User: An aspartate wedged between an arginine and a glycine marks one loop of my target, an ASCH domain-containing protein from Nesterenkonia. I have a nanobody design against it, numbered sequentially along the chain.

Target: MSDEIDSLPPLILGDAELQDQLVAAVLSGAKTATSSLHRSYVADDQPLPQPGRQRLLARDGSVAGVVEITDVQIMPISEITDEIAHAEGEGFVDVAAWRRAHEQFWGQVGESAGGSLPEDELIVVERLRLLPPAQTA

Starting nanobody: EVQLQASGGGLVQAGGSLRLSCAASRSNIRDYLSGWYRQAPGKQRELVASIGPSGYILYPDSVKGRFAISRDNAENTVYLQMNSLKPEDTAVYYCNTITRRGREFWGQGTQVTVSS

Computed backbone of the complex, before any changes:
């Protein structure tokens, strides 16, 4: 409906069935952070994300909601915290769980060779929140 | 910057068919989402078909049953088959793709003109 929403940069979380889970986690408020490999932005020659609004995409390409990226940090994987792991909204109890899941995902989608990443691997951590529907008035 | 090029447009009589192609300048179109849009003079650009990574397809009612989108990942190309064309389908047709990193690319358009 809103032309303004259609103009927002798209936000894509996960893949296939994982995408359904992550979108649901954002919509429920459980997911307030997301992590990606810095090397993948470099390899794809794409700019790093910036704070601002994005249209959250469902698996079919439809807009599931509007999110605001409130902060973007780049840090070594060794500096990921339990707080970031919890903010992912996937039920990770600690960084070890976060790391296993992310290393597996990045290997599966071809962003890494698979297996453990070096301790100085740079991670892009985005903080996000779901914005209320534009028609809440 | 990656560019998409839509081709296959032309002049066709009402009731006719055209097949549009969208080739990406980079070698892999396994990006997140690809779509076809059109813009008639004086109107806003509108979606006519989209295809997602799992093959999920969306059509607006105005073209449903007449248009078919498909993707050939090996050829890095997205197609739009347009059947039962009407004069109101006259427009410049554009393709776009959205990458997994959330970057959106648009192609130059191809003119489709449907005469009565």
């Amino acid at each position: 409906m809103s032309d303004e929403i259609d103009s927002l940069p798209p936000l894509i979380l996960g893949d296939a069935e994982l995408q359904d889970q992550l979108v649901a986690a954002v919509l429920s408020g459980a997911k307030t952070a997301t992590s990606s490999l810095h090397r993948s932005y470099v390899a794809d020659d794409q700019p790093l994300p910036q704070p601002g609004r994005q249209r959250l995409l469902a698996r079919d390409g439809s807009v599931a909601g509007v999110v605001e990226i409130t902060d973007v940090q780049i840090m070594p994987i060794s500096e990921i915290t339990d707080e970031i792991a919890h903010a992912e909204g996937e039920g990770f109890v600690d960084v070890a769980a976060w790391r296993r899941a992310h290393e597996q995902f990045w290997g599966q989608v071809g962003e890494s060779a698979g297996g453990s990443l070096p301790e100085d691997e740079l991670i892009v951590v985005e903080r996000l929140r779901l914005l209320p529907p534009a028609q809440t008035a | 910057e990656v560019q998409l090029q839509a081709s296959g447009g032309g002049l066709v009589q009402a009731g006719g068919s055209l097949r549009l192609s969208c080739a990406a300048s980079r070698s892999n179109i396994r990006d997140y989402l690809s779509g076809w849009y059109r813009q008639a003079p004086g109107k806003q650009r509108e979606l006519v078909a989209s295809i997602g990574p799992s093959g999920y397809i969306l059509y607006p009612d105005s073209v449903k049953g007449r248009f078919a989108i498909s993707r050939d990942n090996a050829e890095n190309t997205v197609y739009l088959q347009m059947n039962s064309l009407k004069p109101e389908d006259t427009a410049v047709y554009y393709c776009n793709t959205i990458t997994r990193r959330g970057r959106e690319f648009w192609g130059q358009g191809t003119q489709v003109t449907v005469s009565s």

How does the nanobody sit?

Model: Every structure and binding effect here is predicted by computation, not measured. The binder's CDR2 rests on that aspartate, target D60, while CDR1 touches target I12 and Q19. CDR3 forms salt bridges with target D15, D44, E111 and R55. Each variant is compared with its parent, the best design up to that point.

User: What does T to S at position 99 do?

Model: It is expected to enhance affinity. In CDR3, T99 only grazes target I12 and Q46, whereas serine hydrogen-bonds to Q46, perhaps because its hydroxyl turns more freely without the methyl group. The pose also shifts: binder L33 replaces Y32 against target I12, and binder R100 loses its salt bridge to target D15. This variant becomes the parent.

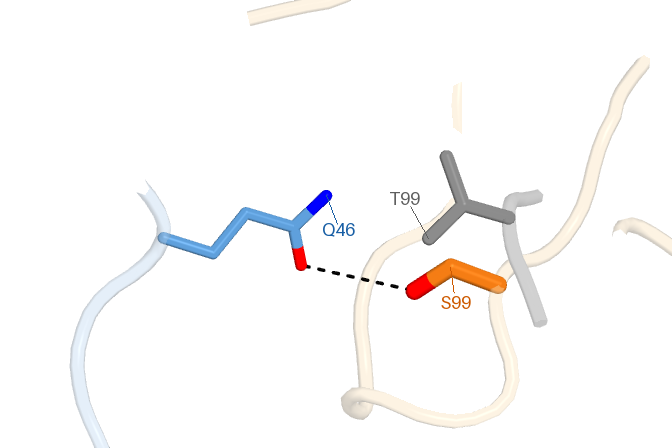
T to S at position 99 beside target Q46, with the old side chain gray, the new one orange and target residues blue. Each close-up shows one of several predicted models, with close polar atoms joined by dashes; the text follows the consensus of the predictions, so the two can differ.

User: And Y to L at position 32?

Model: Predicted binding is far weaker, and no reliable complex emerges. In the parent, this CDR1 tyrosine hydrogen-bonds to target D44 and Q46. Leucine has no hydroxyl to offer that polar patch, which may explain the loss. Y32 stays.

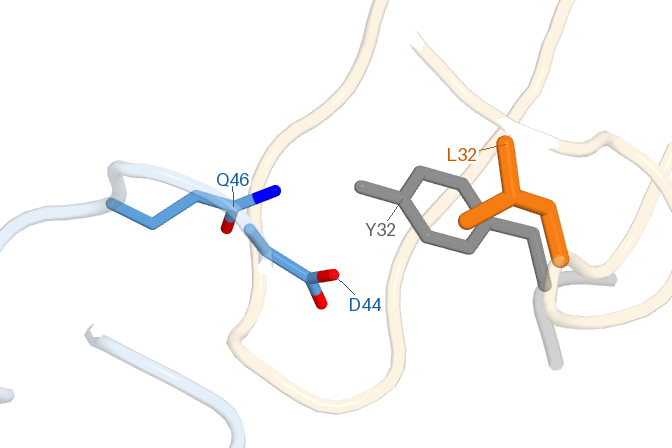
Y to L at position 32, with target D44 and Q46.

User: What about L to N at position 58, in CDR2?

Model: Predicted binding is essentially unchanged. Leucine lies against target R59 and D60, asparagine against D60 alone. Gains elsewhere, including a hydrogen bond from binder S50 to the target's D60 backbone, may offset the packing lost by binder L47 and P53. The parent stands.

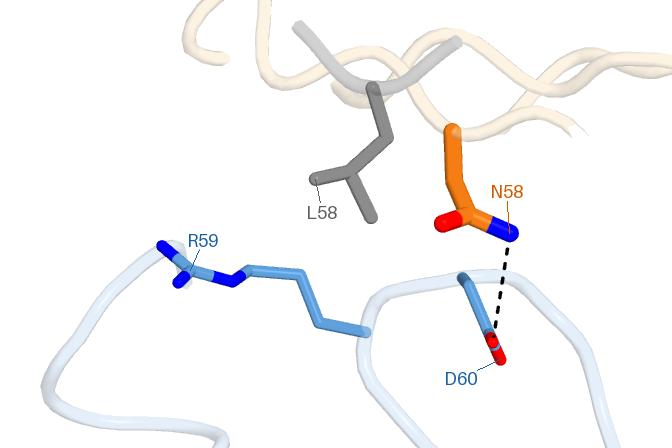
L to N at position 58, with target R59 and D60.

User: And L to Y at position 58?

Model: By the score, it is about level with the parent. Tyrosine also keeps the contact with target D60 and gives up R59. This spot seems to accept uncharged side chains of quite different sizes, and leucine stays.

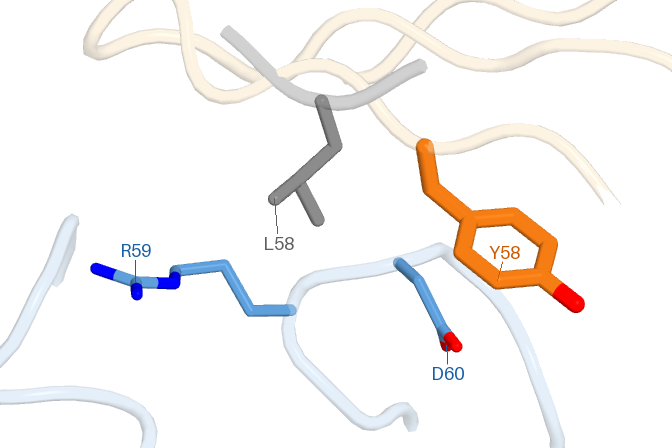
L to Y at position 58, with target R59 and D60.

User: How does G to S at position 102 fare?

Model: The swap is predicted to improve binding. This CDR3 glycine only brushes target P9, P10 and Q54. Serine hydrogen-bonds to Q54 and the P10 backbone, so a small polar side chain seems to exploit partners that glycine leaves unused. Although binder R100 loses its packing against target V109, S102 is carried forward.

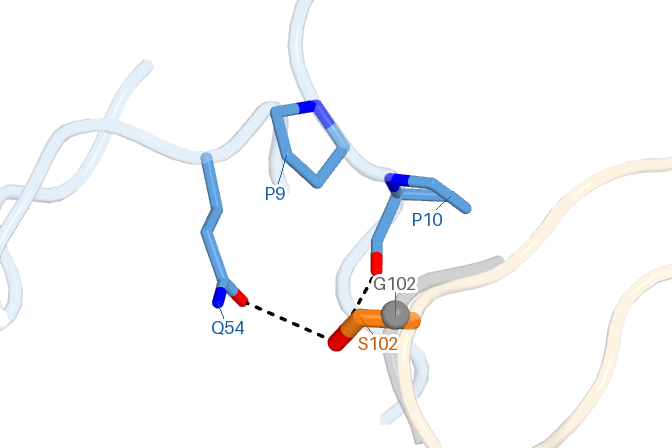
G to S at position 102, with target P9, P10 and Q54.

User: Suppose I combine Y to M at position 32, I to T at position 57 and L to Y at position 58?

Model: That variant is predicted to bind more weakly and is dropped. Y32 rests against target D44 and hydrogen-bonds to it, while methionine finds no lasting partner. Position 57 stays off the target either way, and position 58 keeps its contact with D60. The leucine result makes losing Y32 a plausible cause, but this combination cannot isolate it.

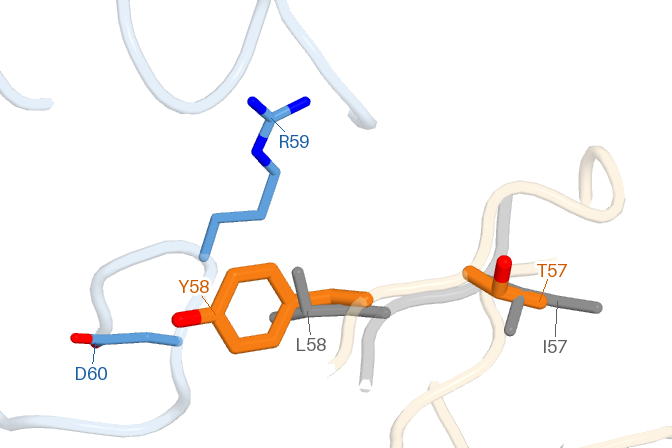
L to Y at position 58 and I to T at position 57, with target R59 and D60.

User: What happens with R to N at position 30?

Model: It is expected to reduce affinity sharply. In CDR1, R30 merely skims target G110, and asparagine makes no stable contact, which explains little. However, binder R100 loses its hydrogen bond to the target's G14 backbone, and binder R101 its salt bridge to target E111. R30 may support CDR3 indirectly, and it is kept.

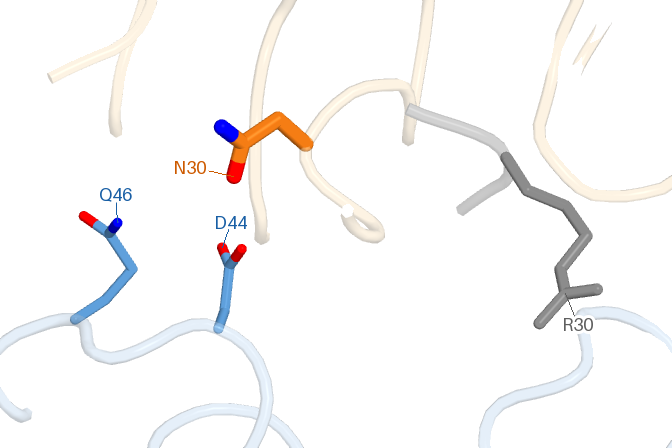
R to N at position 30, with target D44 and Q46 and the old binder laid onto the new pose.

User: Next, D to S at position 31, G to R at position 52 and I to P at position 98?

Model: Together they are predicted to impair binding severely, leaving no trustworthy pose. In the parent, D31 sits near the like-charged target E111, G52 grazes target D15, and I98 nestles against target P10 and I12. Arginine could crowd the glycine's space, and proline could distort CDR3 at a hydrophobic contact. The blame cannot be divided, and none is kept.

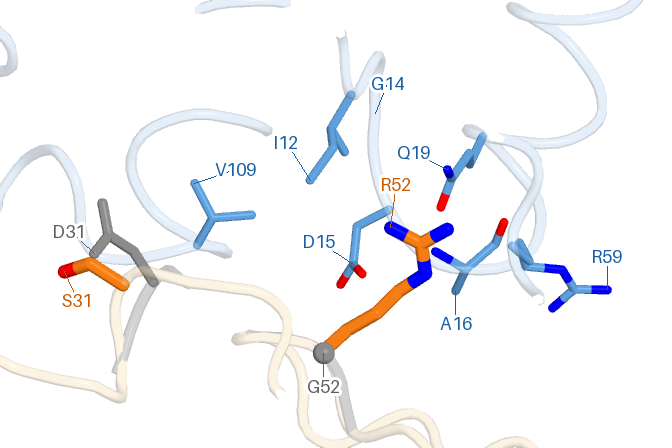
G to R at position 52 and D to S at position 31, laid onto the parent's pose, with target residues including D15, A16 and V109.

User: How about Y to W at position 32, Y to P at position 56 and E to Y at position 104?

Model: This variant is far inferior by the score, with no dependable complex. The swaps remove the side chains that hydrogen-bond to target D44 and R59, from Y32 and Y56 respectively. They also remove E104, which touches target P10 and pairs with target R55, a charge that tyrosine cannot balance. Any of these could matter, and the parent is retained.

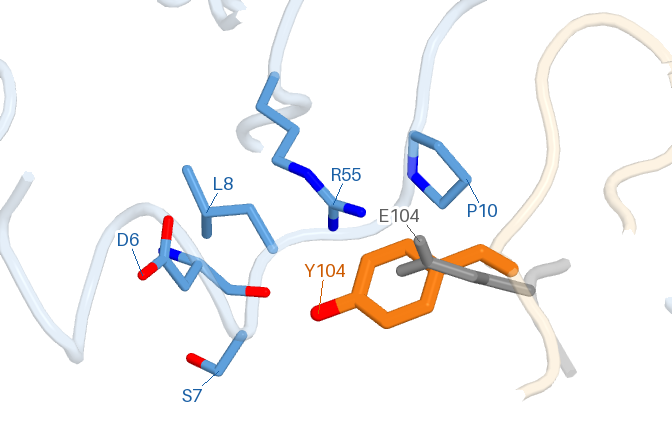
E to Y at position 104, laid onto the parent's pose, with target residues including P10 and R55.

User: And R to L at position 103?

Model: Predicted binding is weaker. Both side chains lie against target Q46, but only the CDR3 arginine hydrogen-bonds to it. Packing alone seems a poor substitute beside this amide, so R103 remains.

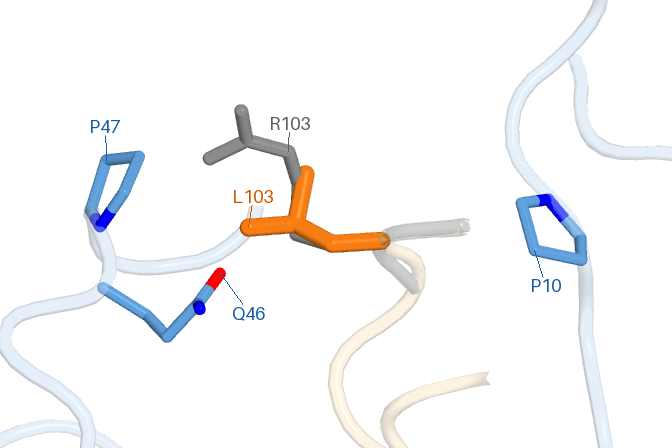
R to L at position 103, with target P10, Q46 and P47.

User: What of D to G at position 31, Y to L at position 56 and R to I at position 100?

Model: The combination is expected to reduce affinity greatly, and no convincing pose is found. Glycine removes a negative charge near target E111, while leucine replaces a tyrosine touching target A16 and R59. R100 rests on target F105, hydrogen-bonds to the G14 backbone and forms a salt bridge with E111. Isoleucine can make neither polar bond, so it is a suspect, though not isolated. All are discarded.

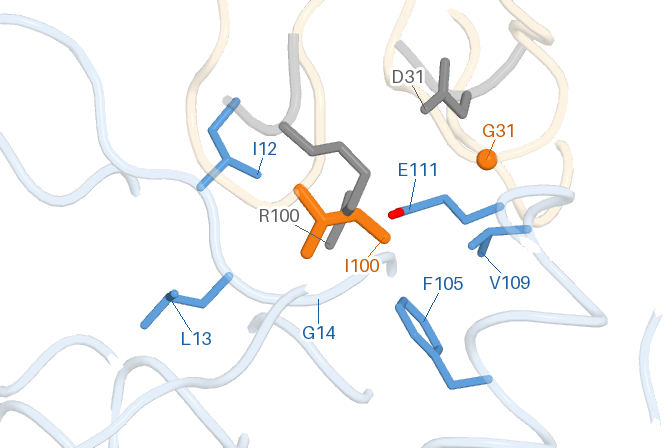
R to I at position 100 and D to G at position 31, with target residues including G14, F105 and E111.

User: What does R to Y at position 30 give?

Model: It is predicted to bind much more weakly. Tyrosine loses the faint touch on target G110, and the pose moves. Binder Y32 loses its hydrogen bond to target D44, while binder R100 leaves the target's G14 backbone and pairs with D44. As with asparagine, the effect looks indirect, perhaps through loop shape or lost positive charge near an acidic surface. R30 stays.

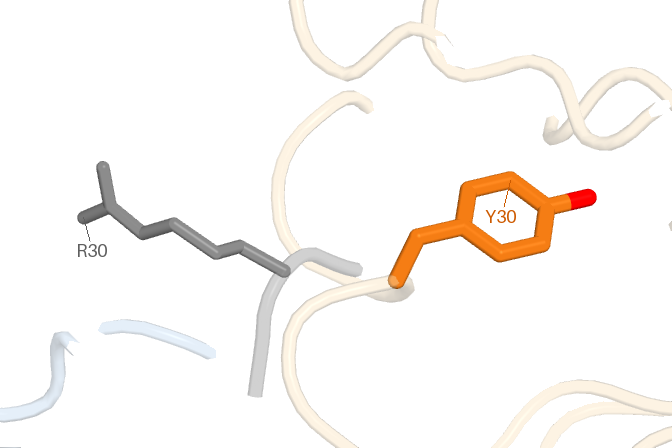
R to Y at position 30, with the old binder laid onto the new pose and no target residue close enough to draw.

User: And S to E at position 54, Y to L at position 56 and L to Y at position 58, all in CDR2?

Model: Predicted binding is far stronger, making this the new parent. S54 hydrogen-bonds to target D15, whereas glutamate lies against A16 and forms a salt bridge with R59. Position 56 trades its contact with target A16 and hydrogen bond to R59 for packing along R59 and D60. Y58 covers target S62 as well as D60.

The pose shifts too: binder Y37, in the framework, reaches target D6 and R55, while binder Y32 loses its hydrogen bond to target D44. The new charge pair is an appealing explanation, but no single swap earns the credit, and Y58 alone made little difference earlier.

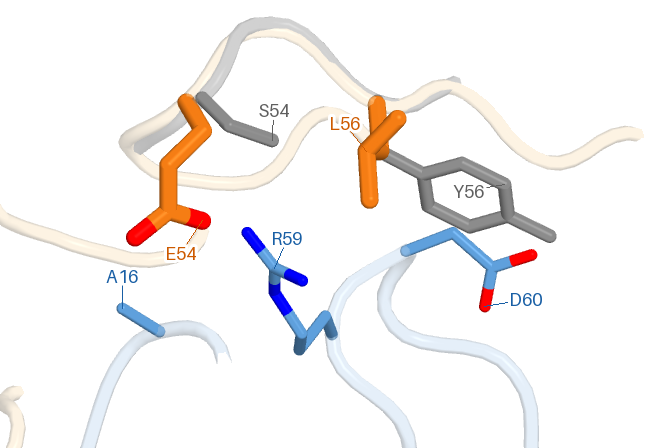
Y to L at position 56 and S to E at position 54, with target A16, R59 and D60 and the old binder laid onto the new pose.

User: From there, Y to K at position 58?

Model: That is predicted to impair binding badly. Lysine still lies against target D60 and S62, so its own contacts do not explain the drop. It gains no salt bridge to D60, and its charge may be unwelcome near target R59. Elsewhere, binder S50 and R100 lose packing against target G61 and D15, respectively. Y58 is kept.

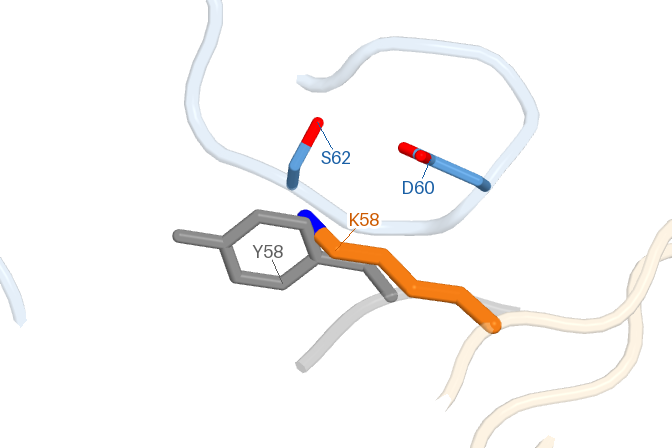
Y to K at position 58, with target D60 and S62.

User: What about L to I at position 56?

Model: Expected affinity is about the same. Both isomers sit against target R59 and D60, suggesting that the exact branching matters little. Leucine remains.

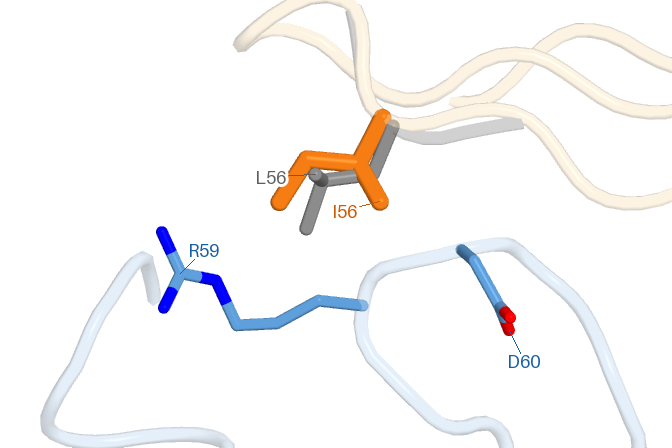
L to I at position 56, with target R59 and D60.

User: And S to N at position 102?

Model: It is predicted to bind about as tightly. In this parent, serine hydrogen-bonds to the target's I12 backbone. Asparagine preserves that bond and adds packing against L11 and I12, with no net benefit. Either small polar residue seems to serve, and serine stays.

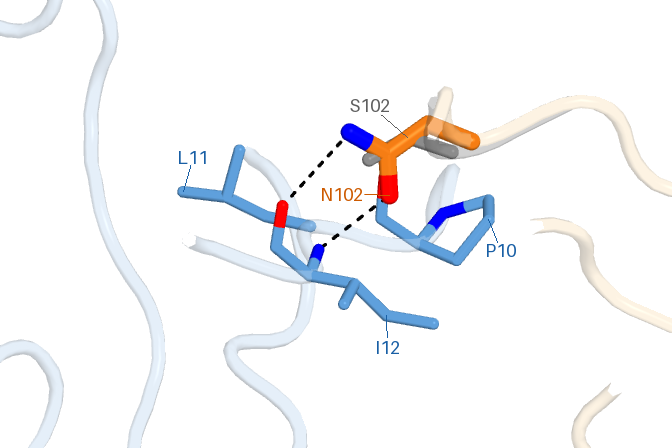
S to N at position 102, with target P10, L11 and I12.

User: Which design comes out best, and what does this target want?

Model: The best carries E54, L56, Y58, S99 and S102. It is predicted to bind far more tightly than the start, with a confidently modelled interface.

Final nanobody: EVQLQASGGGLVQAGGSLRLSCAASRSNIRDYLSGWYRQAPGKQRELVASIGPEGLIYYPDSVKGRFAISRDNAENTVYLQMNSLKPEDTAVYYCNTISRRSREFWGQGTQVTVSS

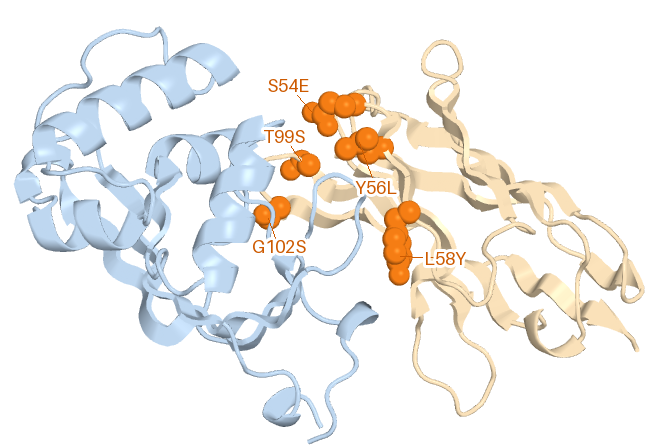
The whole final complex, with the target pale blue, the binder pale orange and side chains that differ from the start as orange spheres.

The predictions favor a positively charged CDR3 facing the target's acidic patch: binder R100 and R101 pair with target E111, R101 also pairs with D44, and R103 hydrogen-bonds to the D44 backbone. The target's own arginines meet glutamates, with binder E104 at R55 and binder E54 at R59.

Hydrophobic binder L33 and I98 cover target I12. Along the target loop from R59 to S62, the predictions favor leucine or isoleucine at binder position 56 and an uncharged residue such as tyrosine at 58. They also favor serine at 99 and a small hydrogen-bonding side chain at 102.

They argue against lysine at 58, leucine at 103, and replacing R30 or Y32, although those two were tested only before the last shift in pose and make no steady contact in the final model.